The starting design was a 65-residue minibinder modelled with its first helix lying against the L-amino acid N-acyltransferase YncA from Kribbella. All structures and outcomes here came from comparing predicted interfaces, and none was measured.

Target: MEPVIRRAEVADAEAGAWCHLLCWRETYGGLVEPAVLAEKTGDVGRRTEKWAGAIEAGLVRWIALNPDPSVQVEDRVIGFSSPGPSRDEDAPTPLELYAIYVREKWWGSGLGYRLLDVAIGKEPASLWVLEGNQRARAFYRRQGFAEDGVRVDEPFFGVPEIRMVRPAVPRAGDSGTDVTADRRDVSWLKHCRRTGATRLAQSGSTAGNPHGFDPPDR

Starting binder: SELTPEEEAKQQKYIDLKLKVYFKAMKLKEAIDDGLPKSIQEKIYQQTKRNLKKAIAYKEENGVQ

This is the structural model for those sequences.
Amino acid sequence: MEPVIRRAEVADAEAGAWCHLLCWRETYGGLVEPAVLAEKTGDVGRRTEKWAGAIEAGLVRWIALNPDPSVQVEDRVIGFSSPGPSRDEDAPTPLELYAIYVREKWWGSGLGYRLLDVAIGKEPASLWVLEGNQRARAFYRRQGFAEDGVRVDEPFFGVPEIRMVRPAVPRAGDSGTDVTADRRDVSWLKHCRRTGATRLAQSGSTAGNPHGFDPPDR
Amino acid sequence: SELTPEEEAKQQKYIDLKLKVYFKAMKLKEAIDDGLPKSIQEKIYQQTKRNLKKAIAYKEENGVQ
């Protein structure tokens, strides 16, 4: 049975928080110092509050549900993705992918591609990824992303991040690539409507967080 | 209620501005919880206030909720 993907609601915050912290442990082992990783993943209550507040502020979180209804809360959400307005002042795109994660048990199931598609479709977008995360970078390259040369030392995990960008694809016969901010905003809204995203006011994500994803070896 | 595409874009822009307020507010809370210097906390607080003023101004000018 394929996992259902739907938009998270406030009631999903605990299950989402568990998925987030466990994916950090599963994905960033070997990339982040063990003591730092343990500290950042040690407080599911705090992460739950952040999830709930972000959803209330309007952050879209697409969650993938475990098809087994008998699992405990820590396994109920098996992946998620989160798009939204770009946080960077020099943003090359109006849309950013803030996060995409899949639990390790579900790697190679195609769930990462499904989560990427519902979050951003084929829209121009940007993201931040840990410089050392070669599997994630390879996955994003296959999806049309390229590094744009921007690199930061982010203190949250204590490792560098790089930005990757997927540009707009010009339409055939259209010599104009002059896209106003309003046109880009409307395009992003149309994507959200196709995926069933709601527009109710909700809280945002934590700033400067690294992004992770399902390893794309398939 | 059913919104026109223009009304939906205005509503989404207001949501985006509120998200930017939320991002800074959460960064401020983390800075306080982590005991960062007061000068850093004050800088983040002023950024939060600027973002909040932008969101309020947009709401009032465009009649969004």
């Amino acid at each position: 049975m394929e996992p259902v993907i739907r938009r998270a609601e406030v009631a999903d915050a605990e299950a989402g928080a568990w998925c987030h912290l466990l994916c950090w442990r599963e994905t960033y082992g070997g990339l982040v110092e063990p003591a730092v990783l343990a500290e950042k993943t040690g407080d599911v209550g705090r992460r739950t509050e952040k999830w709930a507040g972000a959803i209330e502020a309007g952050l879209v979180r697409w969650i993938a549900l475990n098809p087994d209804p008998s699992v405990q809360v820590e396994d109920r959400v098996i992946g998620f993705s989160s798009p939204g307005p770009s946080r960077d002042e020099d943003a090359p795109t109006p849309l950013e992918l803030y996060a995409i994660y899949v639990r390790e048990k579900w790697w190679g199931s195609g769930l990462g591609y499904r989560l990427l598609d519902v979050a951003i479709g084929k829209e121009p977008a940007s993201l931040w990824v840990l410089e050392g995360n070669q599997r994630a970078r390879a996955f994003y390259r296959r999806q049309g992303f390229a590094e744009d040369g921007v690199r930061v030392d982010e203190p949250f995990f204590g490792v560098p991040e790089i930005r990757m960008v997927r540009p707009a694809v010009p339409r055939a016969g259209d010599s104009g690539t002059d896209v106003t901010a309003d046109r880009r905003d409307v395009s992003w809204l149309k994507h959200c409507r196709r995926t069933g995203a709601t527009r109710l006011a909700q809280s945002g994500s934590t700033a400067g967080n690294p992004h992770g994803f399902d390893p794309p070896d398939r | 209620s059913e919104l026109t595409p223009e009304e939906e874009a205005k509503q989404q822009k207001y949501i985006d501005l509120k998200l930017k307020v939320y991002f800074k507010a959460m960064k401020l809370k983390e800075a306080i919880d982590d005991g960062l210097p007061k000068s850093i906390q004050e800088k983040i607080y002023q950024q939060t206030k600027r973002n909040l003023k932008k969101a309020i101004a947009y709401k009032e000018e465009n009649g969004v909720q």

In the middle of that helix, binder L19 rested against target A57, G58, P85 and G204, Y22 against A54 and A57, and F23 against R87 and Y98. Binder Q12, I15 and D16 touched target L189, R199 and P85, respectively. Toward the helix ends, binder E8, E30 and D33 formed salt bridges with target R193, K50 and R46. Every swap below was made in the binder, on the best design so far.

## Candidate 1

As long as E8I and L19R were included, the binder was predicted to fall far short of the starting design. It could not be placed reliably, so its new contacts were unknown. Isoleucine could not keep the salt bridge to target R193, and arginine probably suited the nonpolar patch around target A57 and P85 poorly.

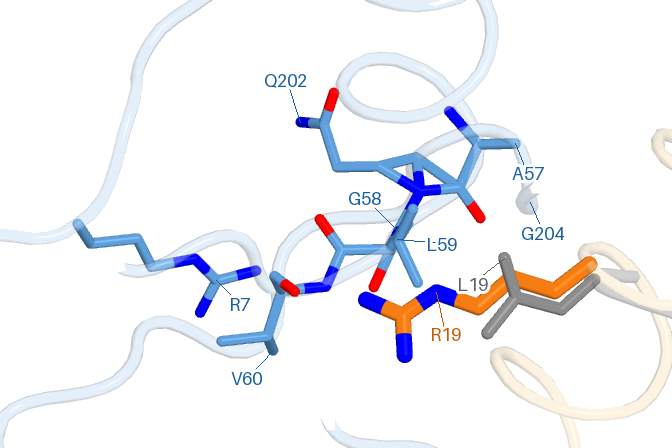
L19R is overlaid on the earlier pose near target A57, G58 and L59, with the old side chain gray, the new one orange and target residues blue. The close-ups each come from a single predicted structure, whose polar contacts are dashed; the text counts only contacts that most of the models share.

## Candidate 2

After I15L and L19E, the binder was expected to hold the target far more loosely than the starting design, which stayed in place. Binder I15 had touched target R199, but no dependable pose emerged for the variant. With both charges faring badly at position 19, loss of the hydrophobic leucine was the likelier cause.

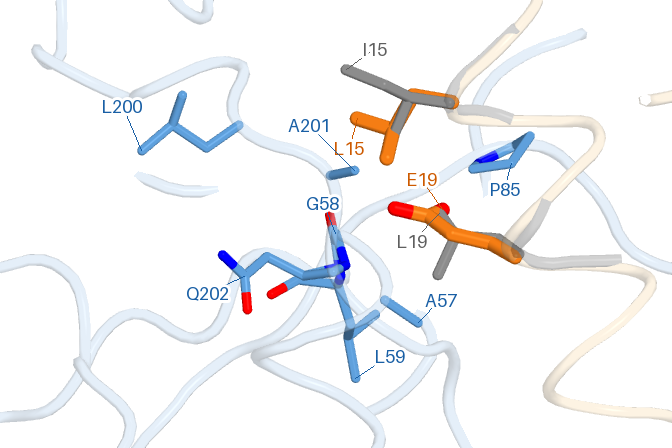
I15L and L19E are overlaid on the earlier pose near target A57, G58, L59 and P85.

## Candidate 3

Seemingly, the M26E and E30D variant had higher predicted affinity than the starting design, and it became the best design so far. Binder M26 had lacked a stable partner, whereas E26 formed a salt bridge with target K50. In a shifted pose, D30 paired with both target R46 and K50, where E30 had reached only K50. The acids plausibly complemented this basic helix better together.

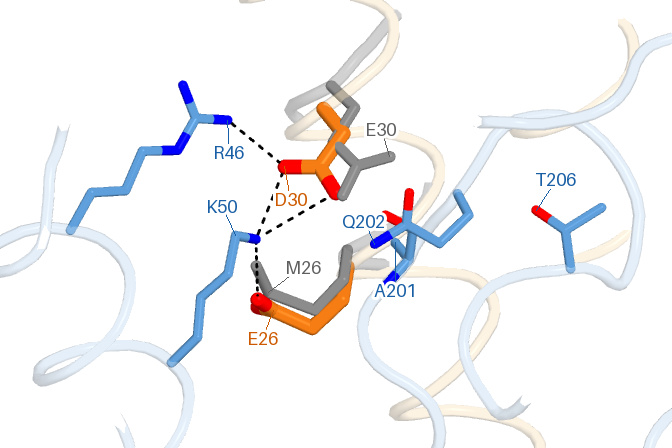
M26E and E30D are shown with target R46 and K50.

## Candidate 4

Benchmarked against the best design so far, the E8W and F23D variant ranked far lower for predicted binding, and its placement was uncertain. The swaps removed both the acid that paired with target R193 and the ring that lay against target R87 and Y98. Either loss could have contributed.

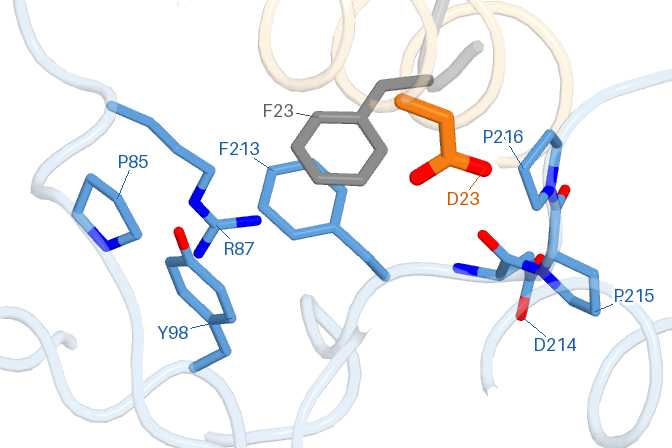
F23D is shown with target P85, R87 and Y98.

## Candidate 5

Under I15N and K20L, computed affinity rose sharply, and both swaps were carried forward. Binder K20 had hydrogen-bonded to the backbone of target S86; L20 instead nestled against P85 and R87 as the pose shifted. Position 15 had no lasting contact just before or after the swap, so the gain probably came from leucine covering the proline ring and the arginine's aliphatic stem.

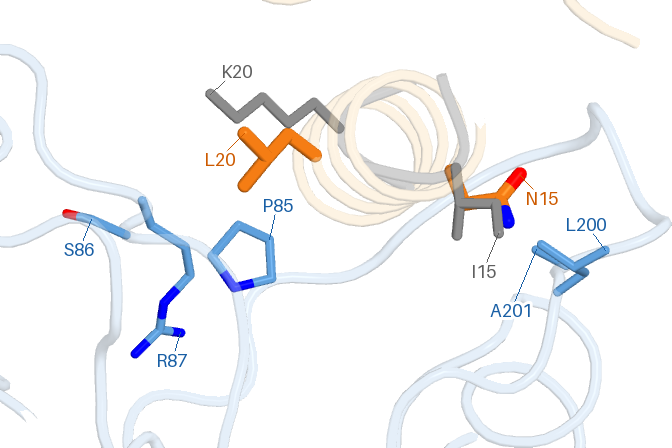
K20L and I15N are shown with target P85, S86 and R87.

## Candidate 6

With E26D and K29E included, the binder was predicted to track the best design so far closely, and neither swap was kept. D26 retained the salt bridge to target K50, and the previously unengaged position 29 added another. In the shifted pose, binder K27 paired with target E154 and binder D34 with target K40, although D34 also approached the like-charged target E39. Extra salt bridges brought no net benefit.

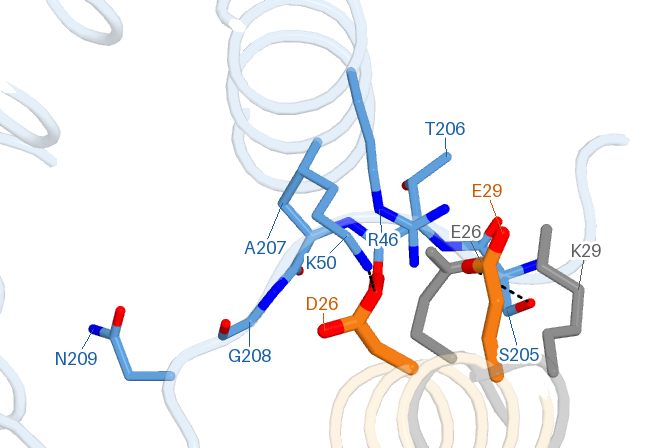
E26D and K29E are shown with target R46 and K50.

## Candidate 7

After Y22L and A25M, the modelled binder held on more loosely than the best design so far. Binder Y22 had covered target G53, A54 and A57 and hydrogen-bonded to the backbone of the first two, whereas leucine only grazed A57. Position 25 remained unengaged. These small target residues leave the backbone accessible, which probably suited tyrosine's flat ring and hydroxyl.

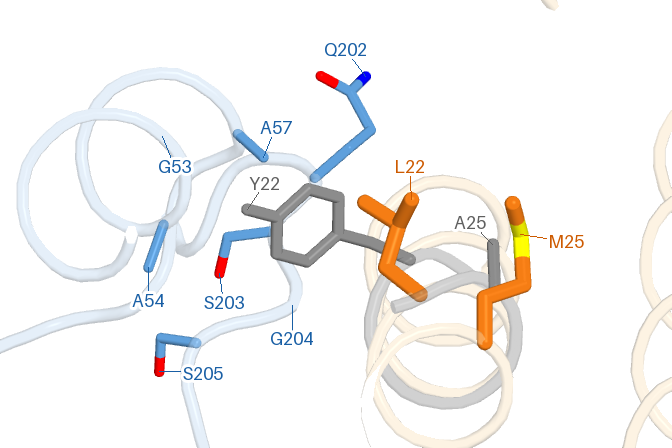
Y22L and A25M are shown with target G53, A54 and A57.

## Candidate 8

The A25Y and E26D variant's predicted affinity seemed about the same as that of the best design so far, which was retained. Tyrosine at 25, like alanine, found no stable partner, while D26 preserved the salt bridge to target K50. Either acid appeared adequate there.

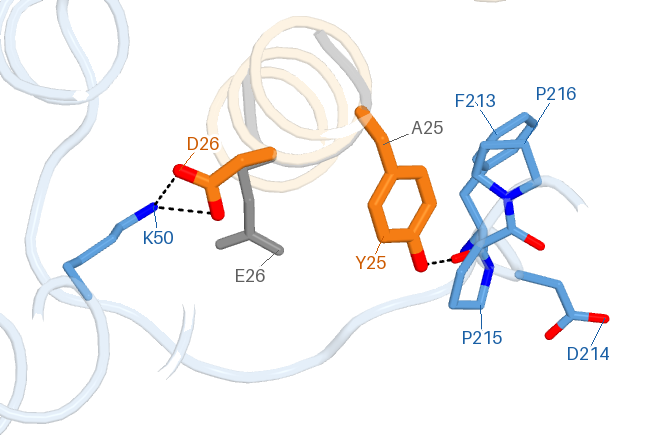
A25Y and E26D are shown near target K50, with the old binder overlaid on the new pose.

## Candidate 9

Set against the best design so far, the F23D and E26I variant ranked lower for predicted binding. Binder D23 formed a salt bridge with target R87 but lost phenylalanine's contact with Y98. I26 merely brushed target K50, where glutamate had paired with it. The new charge pair apparently did not repay these losses.

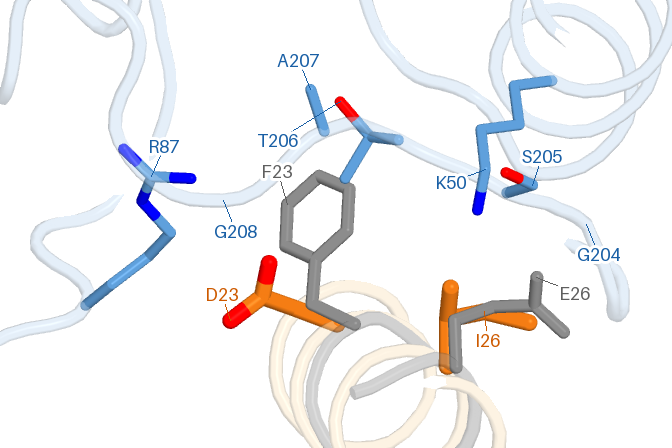
F23D and E26I are shown with target K50 and R87.

## Candidate 10

Under E8Y and K18S, computed affinity held roughly steady, and the swaps were not kept. Binder Y8 leaned against target R193 in place of the salt bridge, and position 18 had no persistent contact in either form. An acid at position 8 therefore seemed dispensable, which cast suspicion on the swaps at 19 and 23 in candidates 1 and 4.

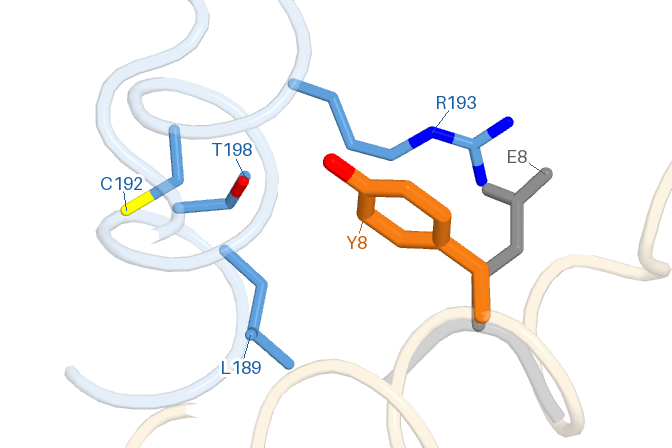
E8Y is shown with target L189, C192 and R193.

## Candidate 11

As long as it carried L20F and F23N, the binder was predicted to underperform the best design so far by a wide margin. Binder L20 and F23 had together covered target P85, R87 and Y98. A bulkier residue at 20 or a polar one at 23 may have spoiled that fit, but the pose was too uncertain to tell.

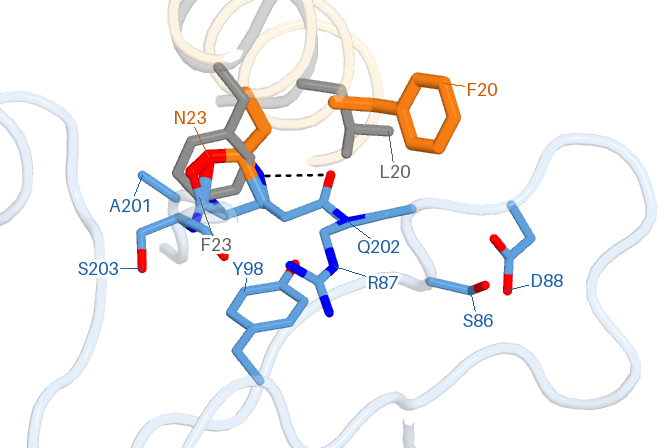
L20F and F23N are shown with target S86, R87, D88 and Y98.

## Candidate 12

After Y22I and D30A, the binder was modelled in a different pose, holding on far more loosely than the best design so far. I22 lost tyrosine's backbone hydrogen bonds and kept only a glancing contact with target A57. A30 gave up the salt bridges to target R46 and K50. Losing two anchors on one target helix probably explained the drop.

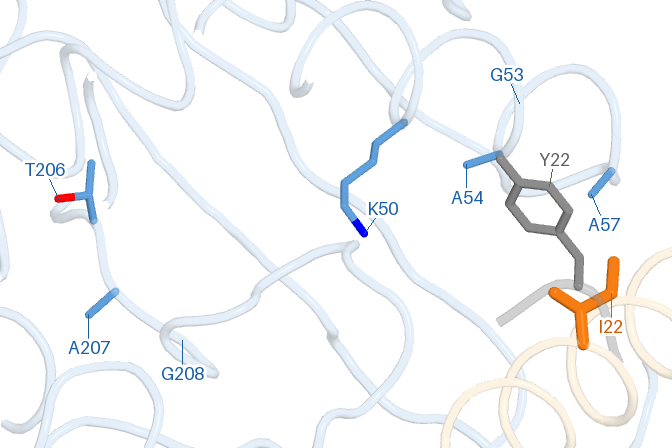
Y22I is shown with target K50, G53, A54 and A57.

## Candidate 13

The F23L and K24M variant's computed affinity appeared higher than that of the best design so far, and both swaps were carried forward. L23 kept phenylalanine's contact with target Y98 but not with R87, and position 24 had no stable partner before or after.

As the pose shifted, binder E8 moved its salt bridge from target R193 to K190, and binder D16 and K27 paired with target R193 and E154. Binder Q12 left target L189, and Y22 lost its hydrogen bond to target A54. The benefit may have come from this reseating of the helix, since the local contacts alone did not explain it.

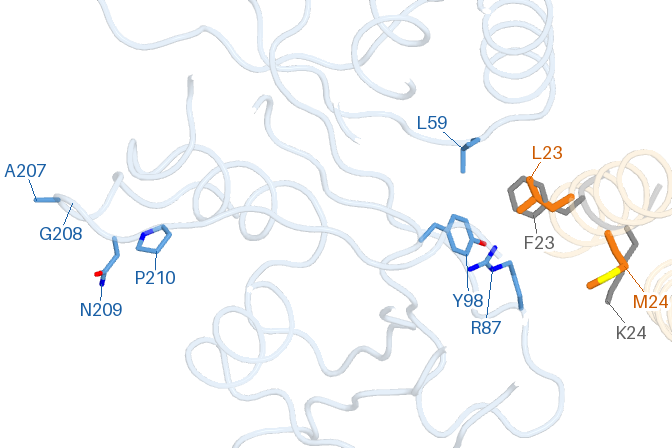
F23L and K24M are shown with target L59, R87 and Y98.

## Candidate 14

Benchmarked against the best design so far, the L20K and D34E variant ranked lower for predicted binding. K20 still touched target P85 and regained the S86 backbone hydrogen bond, but lost leucine's contact with R87. E34 preserved the salt bridge to target K40, making lysine the likelier cause. The salt bridges of binder E8, D16 and K27 also disappeared as the pose moved.

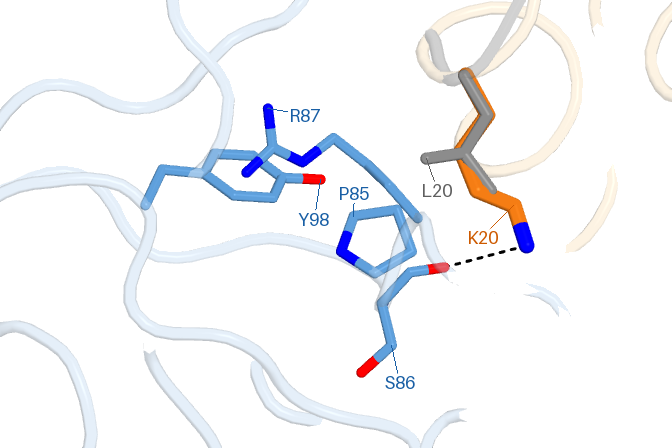
L20K is shown with target P85, S86, R87 and Y98.

## Candidate 15

Under L20K and K59Y, predicted affinity went down. Position 59, in the binder's second helix, engaged the target in neither form. K20 again traded contact with target R87 for a hydrogen bond to S86, and binder E8 and D16 again lost their salt bridges. The repetition strengthened the case for leucine at 20.

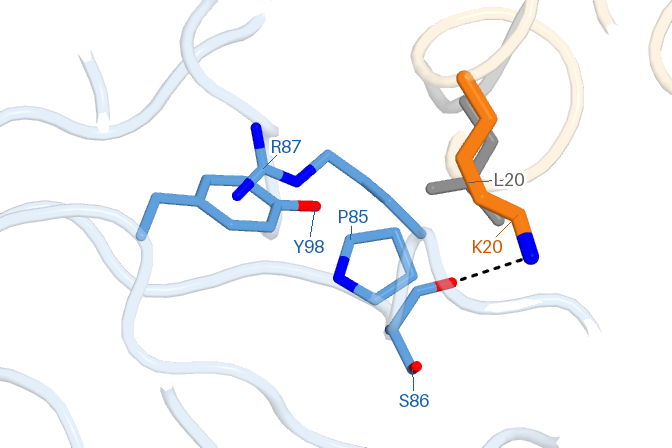
L20K is shown beside target P85, S86, R87 and Y98.

## Candidate 16

With L20I and D30L included, the binder was expected to underperform the best design so far. I20 reached target P85 but not R87, suggesting that shape mattered as well as hydrophobicity. L30 touched target F156 instead of pairing with R46 and K50, and binder E8 lost its bridge to target K190. The effects of the two swaps could not be separated.

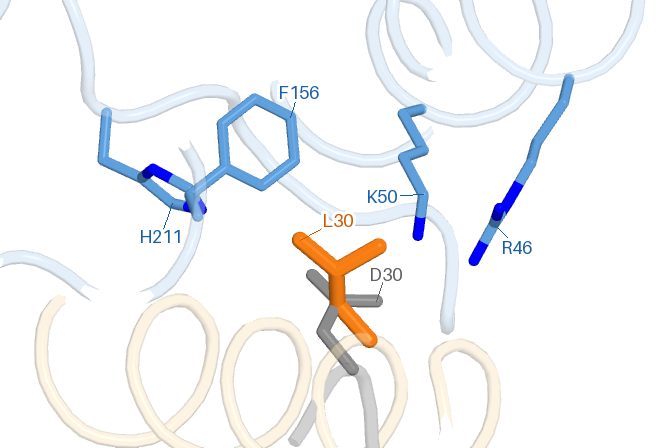
D30L is shown with target R46, K50 and F156.

## Candidate 17

After L23K and Q47R, the binder was predicted to hold on far more loosely than the best design so far. K23 left target Y98 and lay against Q202 and R87, bringing two positive charges together. In the second helix, R47 kept glutamine's contacts with the target R87 backbone and E89, and added a salt bridge to E89. Binder E8 lost its bridge to target K190. Repulsion and lost hydrophobic contact at 23 probably outweighed any gain at 47.

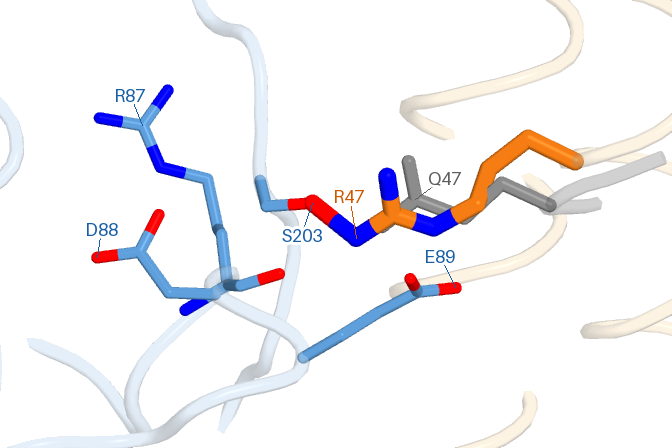
Q47R is shown with target R87, D88 and E89.

## The final design and what the predictions favored

Candidate 13 was the best overall and ranked far above the start for predicted binding. It carried I15N, K20L, F23L, K24M, M26E and E30D, and its interface was modelled with confidence.

Final binder: SELTPEEEAKQQKYNDLKLLVYLMAEKLKDAIDDGLPKSIQEKIYQQTKRNLKKAIAYKEENGVQ

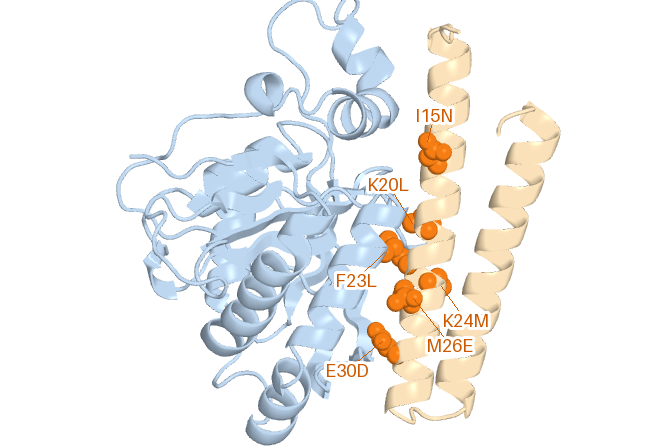
The final complex is shown with the target pale blue, the binder pale orange and side chains that differ from the start as orange spheres.

Because swaps came in pairs, preferences at single positions remained inferences. The predictions favored a hydrophobic center on the binder's first helix: L19 against target A57, G58, L59 and P85, L20 against P85 and R87, and L23 against Y98, with phenylalanine also workable at 23. Beside these, they favored tyrosine at 22, lying over target G53, A54 and A57 and hydrogen-bonding to the G53 backbone.

Complementary charges flanked this center. Binder acids at 26, 30, 33 and 34 faced target K50, R46 and K40, with either glutamate or aspartate serving at 26. Binder E8, D16, K27 and R50 paired with target K190, R193, E154 and E89, respectively, although tyrosine was tolerated at 8. Binder L36 touched target P155, and binder Q47 hydrogen-bonded to the target R87 backbone.

The predictions disfavored designs with a charge at 19, lysine or a differently shaped hydrophobic residue at 20, an aliphatic residue at 22, a polar or charged residue at 23, or a nonpolar replacement for the acid at 26 or 30. Added salt bridges did not rescue candidates that had given up part of the hydrophobic center.